Side-chain substitutions in a minibinder against a YdhG-like protein

Our target is a bacterial YdhG-like domain-containing protein, with this sequence: MNPNPEVDLYLEQGCMRCRFGGTPDCKVHRWEDTLKALRAILLSSGLTEEVKWRQPCYTHQGRNLVIMSAFKEYCALNFLKGGLIEDRHGFLEKPGEHTQTGRQMRFRSADEVKASEAAIRDYIQQAVEIERVGKAAPPREAPELPMPDELLRKFDEMPELRRAFESLTPGRRRAYLLHFSAPKQSKTRAARVEKCIPMILEGKGLYDR

Our starting minibinder has 77 residues: MKELIIKFKKLLAKNGLDPPPVSVFMQHAKEDPEEGLEMIKYFVRDLLAKLEDNRKAYEKAGVDVEEVEKVGREILS

Folding the sequences together gives this model.
Amino acid sequence: MNPNPEVDLYLEQGCMRCRFGGTPDCKVHRWEDTLKALRAILLSSGLTEEVKWRQPCYTHQGRNLVIMSAFKEYCALNFLKGGLIEDRHGFLEKPGEHTQTGRQMRFRSADEVKASEAAIRDYIQQAVEIERVGKAAPPREAPELPMPDELLRKFDEMPELRRAFESLTPGRRRAYLLHFSAPKQSKTRAARVEKCIPMILEGKGLYDR
Amino acid sequence: MKELIIKFKKLLAKNGLDPPPVSVFMQHAKEDPEEGLEMIKYFVRDLLAKLEDNRKAYEKAGVDVEEVEKVGREILS
């Protein structure tokens, strides 16, 4: 894989997103050796590198897989669909407590990158396979959402609506349940259910047009 | 600003558009709030450019380009 000059520029000039942009104090310069070691692995893994959102982003067949980031206390590889990766090595962490799909692997030195190279390559290979088969993040332990009374009453009135709703994908059902349950007033919940009947009967999700 | 970004995420989802990697942006924002905001603005600029360059294709796909552009421009202002 050929190095992208924009990523060369990122490593030379820094991220240019914060007040230290263009100075030696930029956190990109702090992690120079670590970032270069990560880049070498990413390039040798058959990924294409670009700069997106002022950070190196690694793609496969036009799909974003991994963002390489510098933070004050570490570097990270951010696997955008990392929740679908089997974490055989125990290195994947959530970037924030509420993160559903992304996972990151963190590094504090080039030696650490080298020592964990096999794990990095395994995660990259899994990320590539996830994009090849086109999988969405699975519903892991999403709590079972209760059906609001307003929906259950409509099911009693229209058994074909229940059948259509139950035939939807789990993600589409969940989206509808969140939408119906959000209002505090029963009248508003009932109005939302009524409005969505034609889409549900057609097998469409809440956000389909 | 926070409420506007939440509105924008929902709007992108409504239109079937890829969400930003907000968790990564928020992690940067914890270190420097201006950095997190600039990353969001870069995302919005890239999206608005794609919408402008490919407007007919997005409209054919059912995207409400005008509303996405309106909220995106609010974030940039």

Every structure and binding effect I describe is computed rather than measured.

We begin with N to F at position 54, in the binder's third helix, where the asparagine has no steady contact with the target. With this substitution, the binder is predicted to grip about the same. The phenylalanine finds no lasting partner either, which probably explains the result, and we keep the starting design.

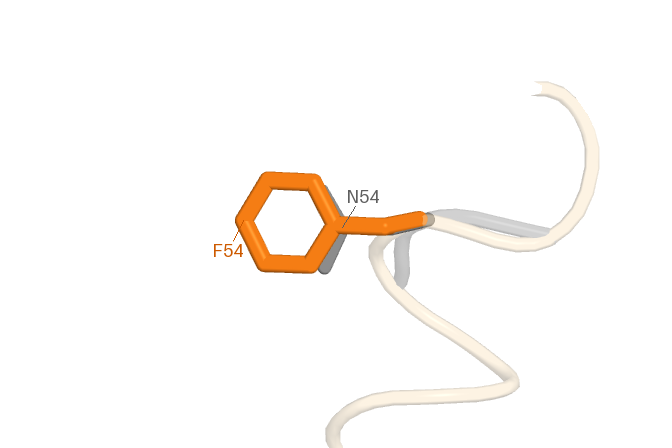
N to F at position 54, old side chain gray and new orange, with no target residue near enough to appear in blue. Each close-up shows one of several predicted models, with close polar atoms joined by dashes; only those that persist from model to model count as bonds in the text.

Next comes Y to D at position 42, in the same helix, where the tyrosine lies against the target's W53 and R54. Judged against the starting design, this variant's predicted hold is far firmer, and it becomes the best design so far. The aspartate still touches W53 and forms salt bridges with the target's R17 and R54, while the binder's E38 and M39 settle against R54. My inference is that the bulky ring fits poorly here, so removing it may matter more than adding the charge.

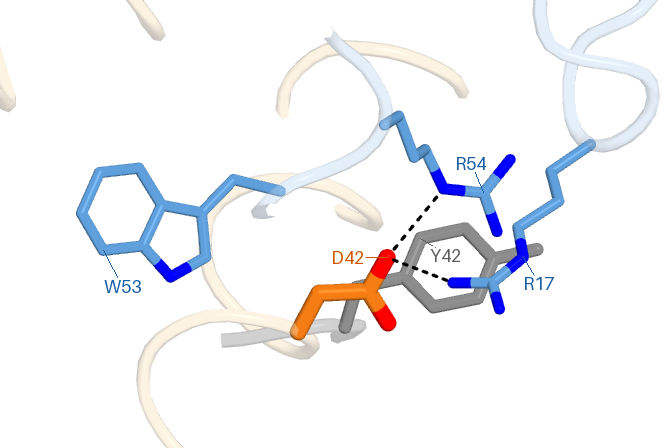
Y to D at position 42, with target residues R17, W53 and R54.

The third trial pairs E to D at position 31 with D to Y at position 42. E31, in the binder's second helix, forms a salt bridge with target K27, touches F71 and K72, and hydrogen-bonds to the K72 backbone; D42 has the contacts just described. Following these substitutions, the binder is expected to bind far less tightly, so we drop both. No reliable pose emerges. The returning tyrosine could explain the loss, leaving the shorter acid's effect unknown.

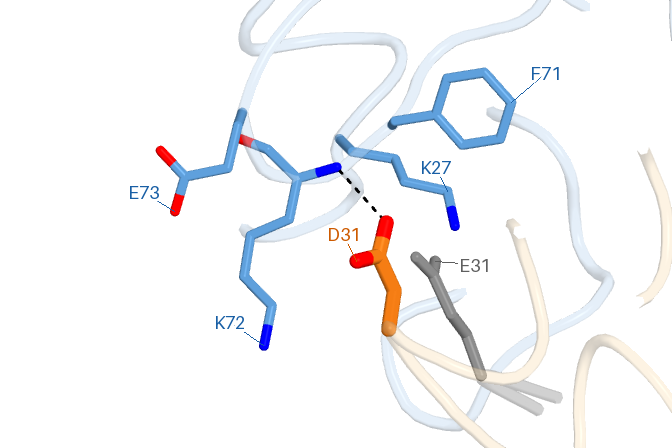
E to D at position 31, with target residues K27, F71, K72 and E73.

Now take H to M at position 28, in the second helix. The histidine hydrogen-bonds to target Q55 and leans on F71. Edited this way, the binder is predicted to bind less strongly, so histidine stays. The pose shifts, and methionine keeps the F71 contact without the hydrogen bond, suggesting that this spot needs a polar group.

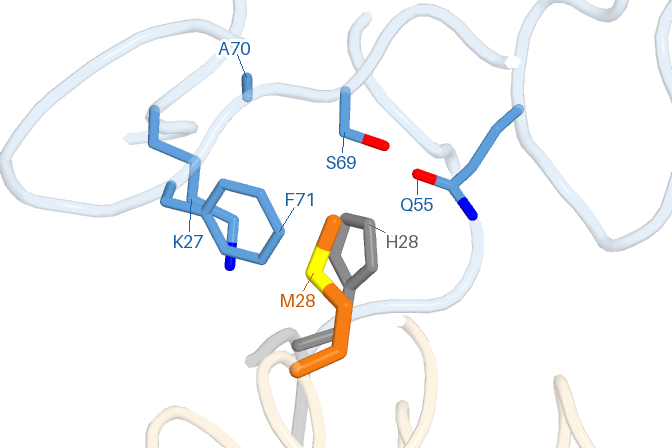
H to M at position 28, with target residues including Q55, S69 and F71.

Consider P to A at position 20, early in the second helix, where the proline makes no consistent target contact. This substitution greatly improves modelled binding, and we carry it forward. Alanine rests on target L80, and in the shifted pose the binder's H28 gains a hydrogen bond to target S69, although binder residues P21 and S23 give up some packing. Perhaps replacing the rigid proline lets the helix seat itself better.

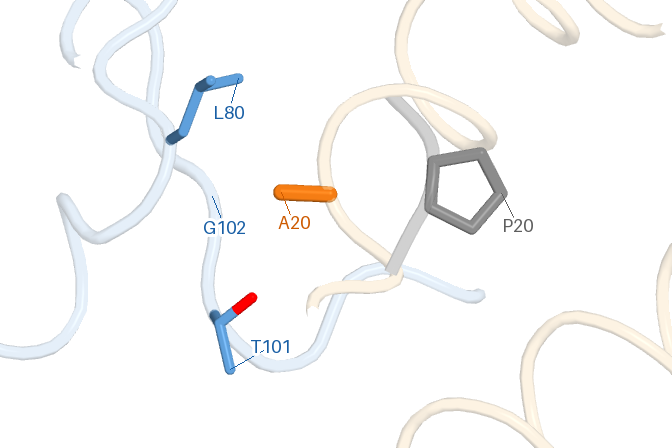
P to A at position 20, with target residues L80, T101 and G102.

The sixth trial combines Q to I at position 27 with H to F at position 28. Both original residues touch target F71; the glutamine hydrogen-bonds to the target's Y74 and Q104, the histidine to Q55 and S69. My read of the prediction is probably a large loss in affinity, so neither is kept. Isoleucine meets target F71 and P95, and phenylalanine spreads across R17, K27, Q55, S69 and F71. That packing apparently cannot replace the hydrogen bonds, though we cannot divide the blame.

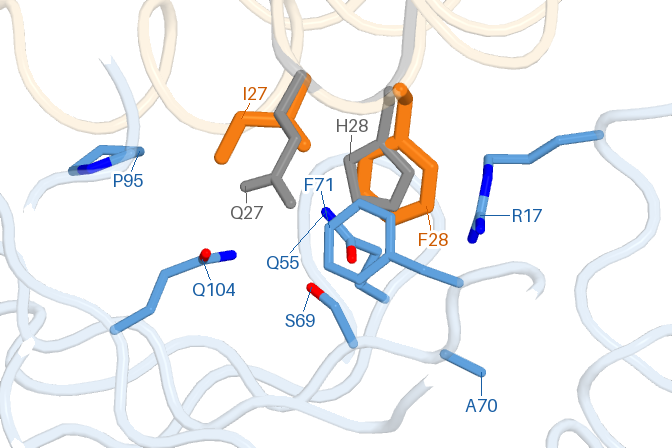
Q to I at position 27 and H to F at position 28, with target residues including Q55, S69, F71 and P95.

Then we have D to N at position 18 and D to Y at position 53. The binder's D18, in a loop, only grazes target L80 and T101, while its D53, in the third helix, has no regular partner. With both substitutions, the binder is predicted to grip better, making this the best design so far. The pose shifts, and asparagine hydrogen-bonds to T101 and the L80 backbone, while tyrosine stays unengaged. An amide can donate hydrogen bonds where a carboxylate cannot, a plausible explanation, but neither substitution is tested alone.

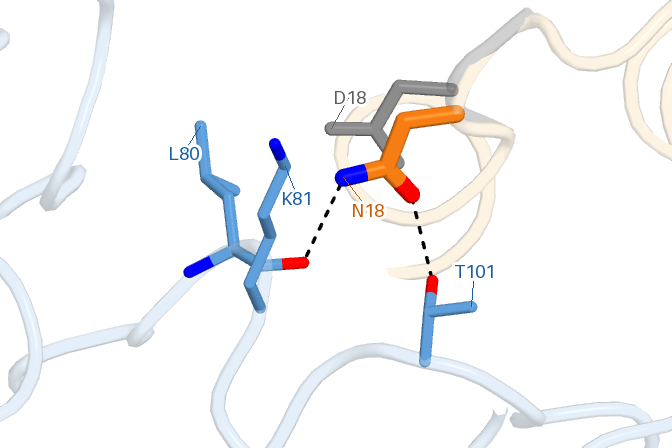
D to N at position 18, with target residues L80, K81 and T101.

Back in the second helix, V to Q at position 24 replaces a valine that sits against target N78. Compared with the best design so far, the computed hold is looser, and valine stays. Glutamine keeps that contact and hydrogen-bonds to target Q55 and S69, but the binder's H28 loses its bond to S69, and its F25 leaves target I67. The newcomer seems to compete with the histidine.

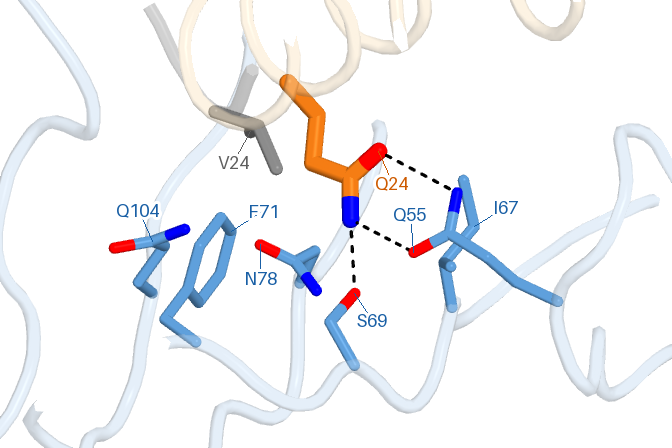
V to Q at position 24, with target residues including Q55, I67, S69 and N78.

The ninth trial is S to K at position 77, the binder's C-terminus, which has no stable target contact. After this substitution, the binder is expected to bind about as tightly as before. Lysine is likewise unengaged, presumably too distant to matter, and we keep serine.

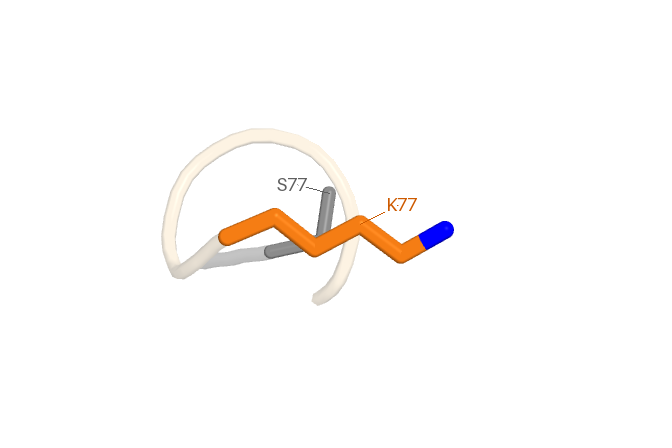
S to K at position 77, with no target residue close enough to draw.

Now pair K to L at position 14 with F to V at position 43. The lysine, in the first helix, has no steady partner at this stage; the phenylalanine, in the third, presses on target W53. So edited, the binder is predicted to bind less strongly, and we discard the pair. Leucine makes no lasting contact, and valine still reaches W53 but probably covers less of it. The binder's D46 also comes near the like-charged target E141, so the cause remains uncertain.

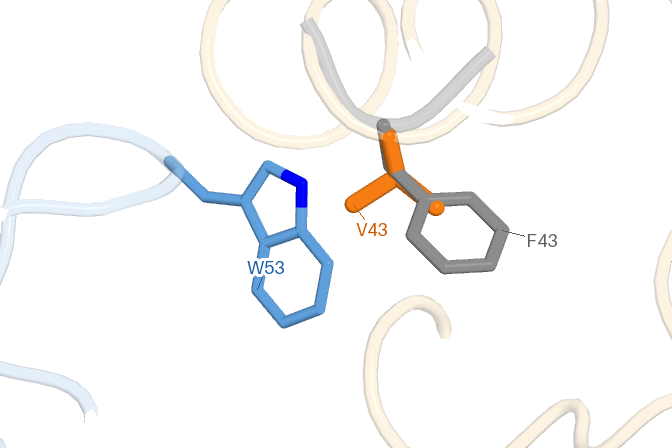
F to V at position 43, with target residue W53.

Consider next I to P at position 6 with D to S at position 42. The first-helix isoleucine has no persistent target contact, while the aspartate touches target W53 and pairs with R54. Together these tend to leave predicted binding alone, and neither is adopted. Proline stays off the target, and serine keeps the W53 contact. The salt bridges to R54 from binder positions 38 and 42 both disappear, suggesting they are dispensable.

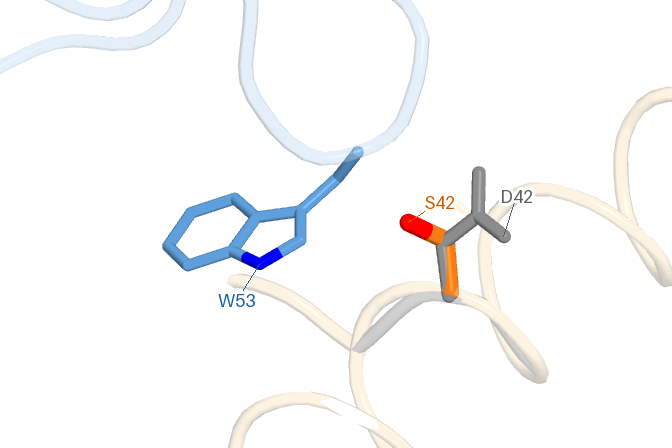
D to S at position 42, with target residue W53.

The twelfth trial joins K to M at position 9 with D to A at position 42. The lysine, in the first helix, hydrogen-bonds to the backbone of target H98, and the aspartate again meets W53 and R54. I read this prediction as probably no real difference, so the best design so far stands. Methionine loses the H98 bond, and the R54 salt bridges go, while alanine still touches W53. A small side chain seems sufficient at position 42.

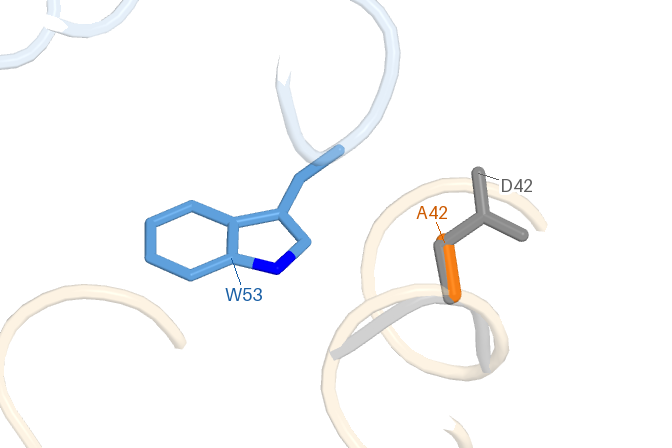
D to A at position 42, with target residue W53.

Next are Q to F at position 27 and E to L at position 38. The glutamine touches target F71 and hydrogen-bonds to Y74 and Q104; the glutamate, in the third helix, forms a salt bridge with target R54. With these substitutions, the modelled grip is worse, and we keep neither. In a shifted pose, phenylalanine lies against target F71, Y74 and P95, and leucine against R54. Since that salt bridge has vanished before without evident cost, I suspect the missing hydrogen bonds, though this trial cannot isolate them.

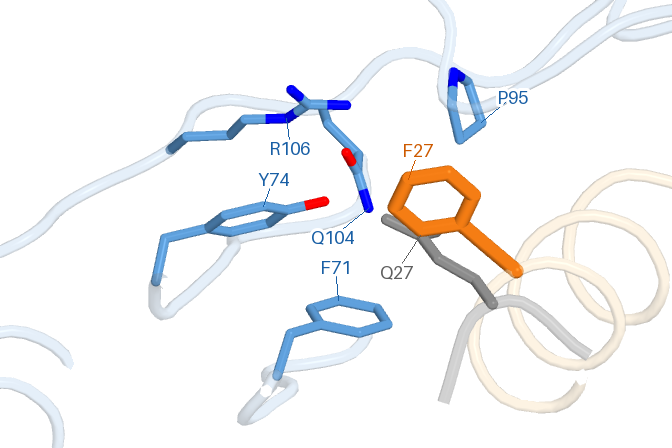
Q to F at position 27, with target residues including F71, Y74, P95 and Q104.

Here is D to S at position 42 on its own, replacing the aspartate beside target W53 and R54. Judged against the best design so far, the predicted hold is neither firmer nor looser, so aspartate remains. The pose shifts, serine just brushes W53, and the R54 salt bridges are lost, while the binder's D46 gains a hydrogen bond to W53. Again, size appears to matter more than charge.

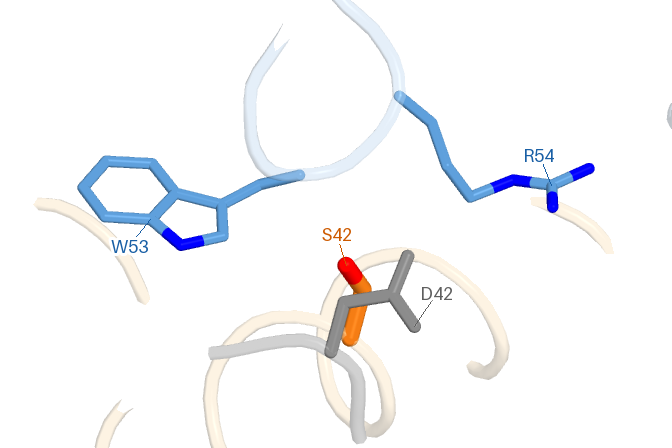
D to S at position 42, with target residues W53 and R54.

Take E to Q at position 31 with F to W at position 43. The glutamate engages target K27, F71 and K72, and the phenylalanine rests on W53. Following these substitutions, the binder is expected to bind about as tightly, and neither is carried forward. Glutamine loses the K27 salt bridge but retains the packing and the K72 backbone bond, while tryptophan still meets W53. Both probably preserve enough of the original shape.

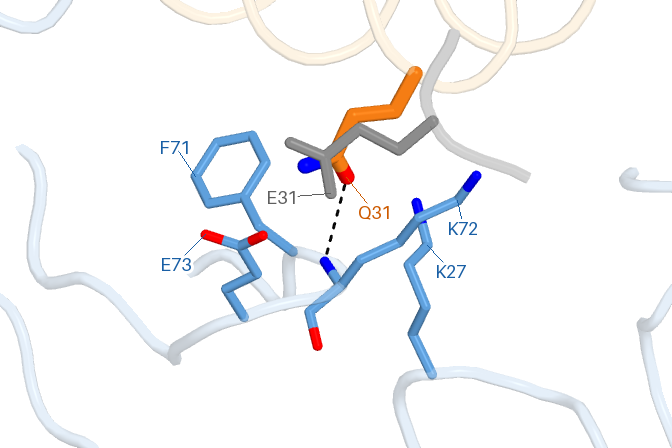
E to Q at position 31, with target residues K27, F71, K72 and E73.

The best design overall carries D to N at position 18, P to A at position 20, Y to D at position 42 and D to Y at position 53. It is predicted to bind far better than the start, with a confidently modelled interface: MKELIIKFKKLLAKNGLNPAPVSVFMQHAKEDPEEGLEMIKDFVRDLLAKLEYNRKAYEKAGVDVEEVEKVGREILS

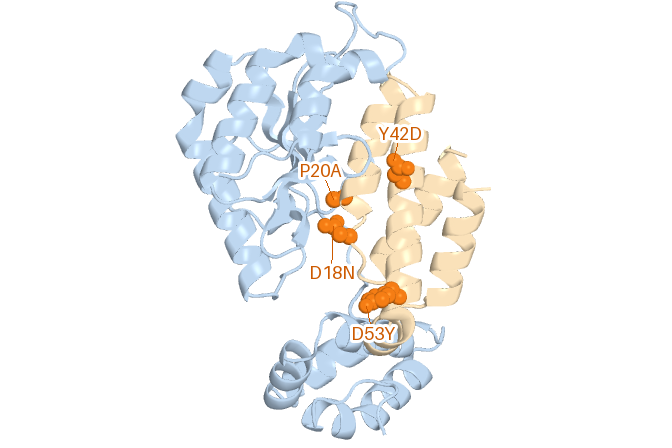
The final complex, target pale blue and binder pale orange, with side chains that differ from the start as orange spheres.

So what does this target want? Along the binder's second helix, the predictions favor alanine at 20 against target L80, compact valine at 24 against N78, and hydrogen bonding from glutamine at 27 and histidine at 28 to the polar residues around target F71. Position 31 appears to accept glutamate or glutamine to reach the target's K72 backbone. Asparagine at 18, tested only alongside tyrosine at 53, adds hydrogen bonds from the loop.

Around the target's W53, the predictions favor a small side chain at binder position 42, charged or not, and probably an aromatic one at 43, supported by the binder's unvaried P21 and F25. They argue against tyrosine at 42, proline at 20, glutamine at 24, and trading the polar side chains at 27 and 28 for hydrophobic ones.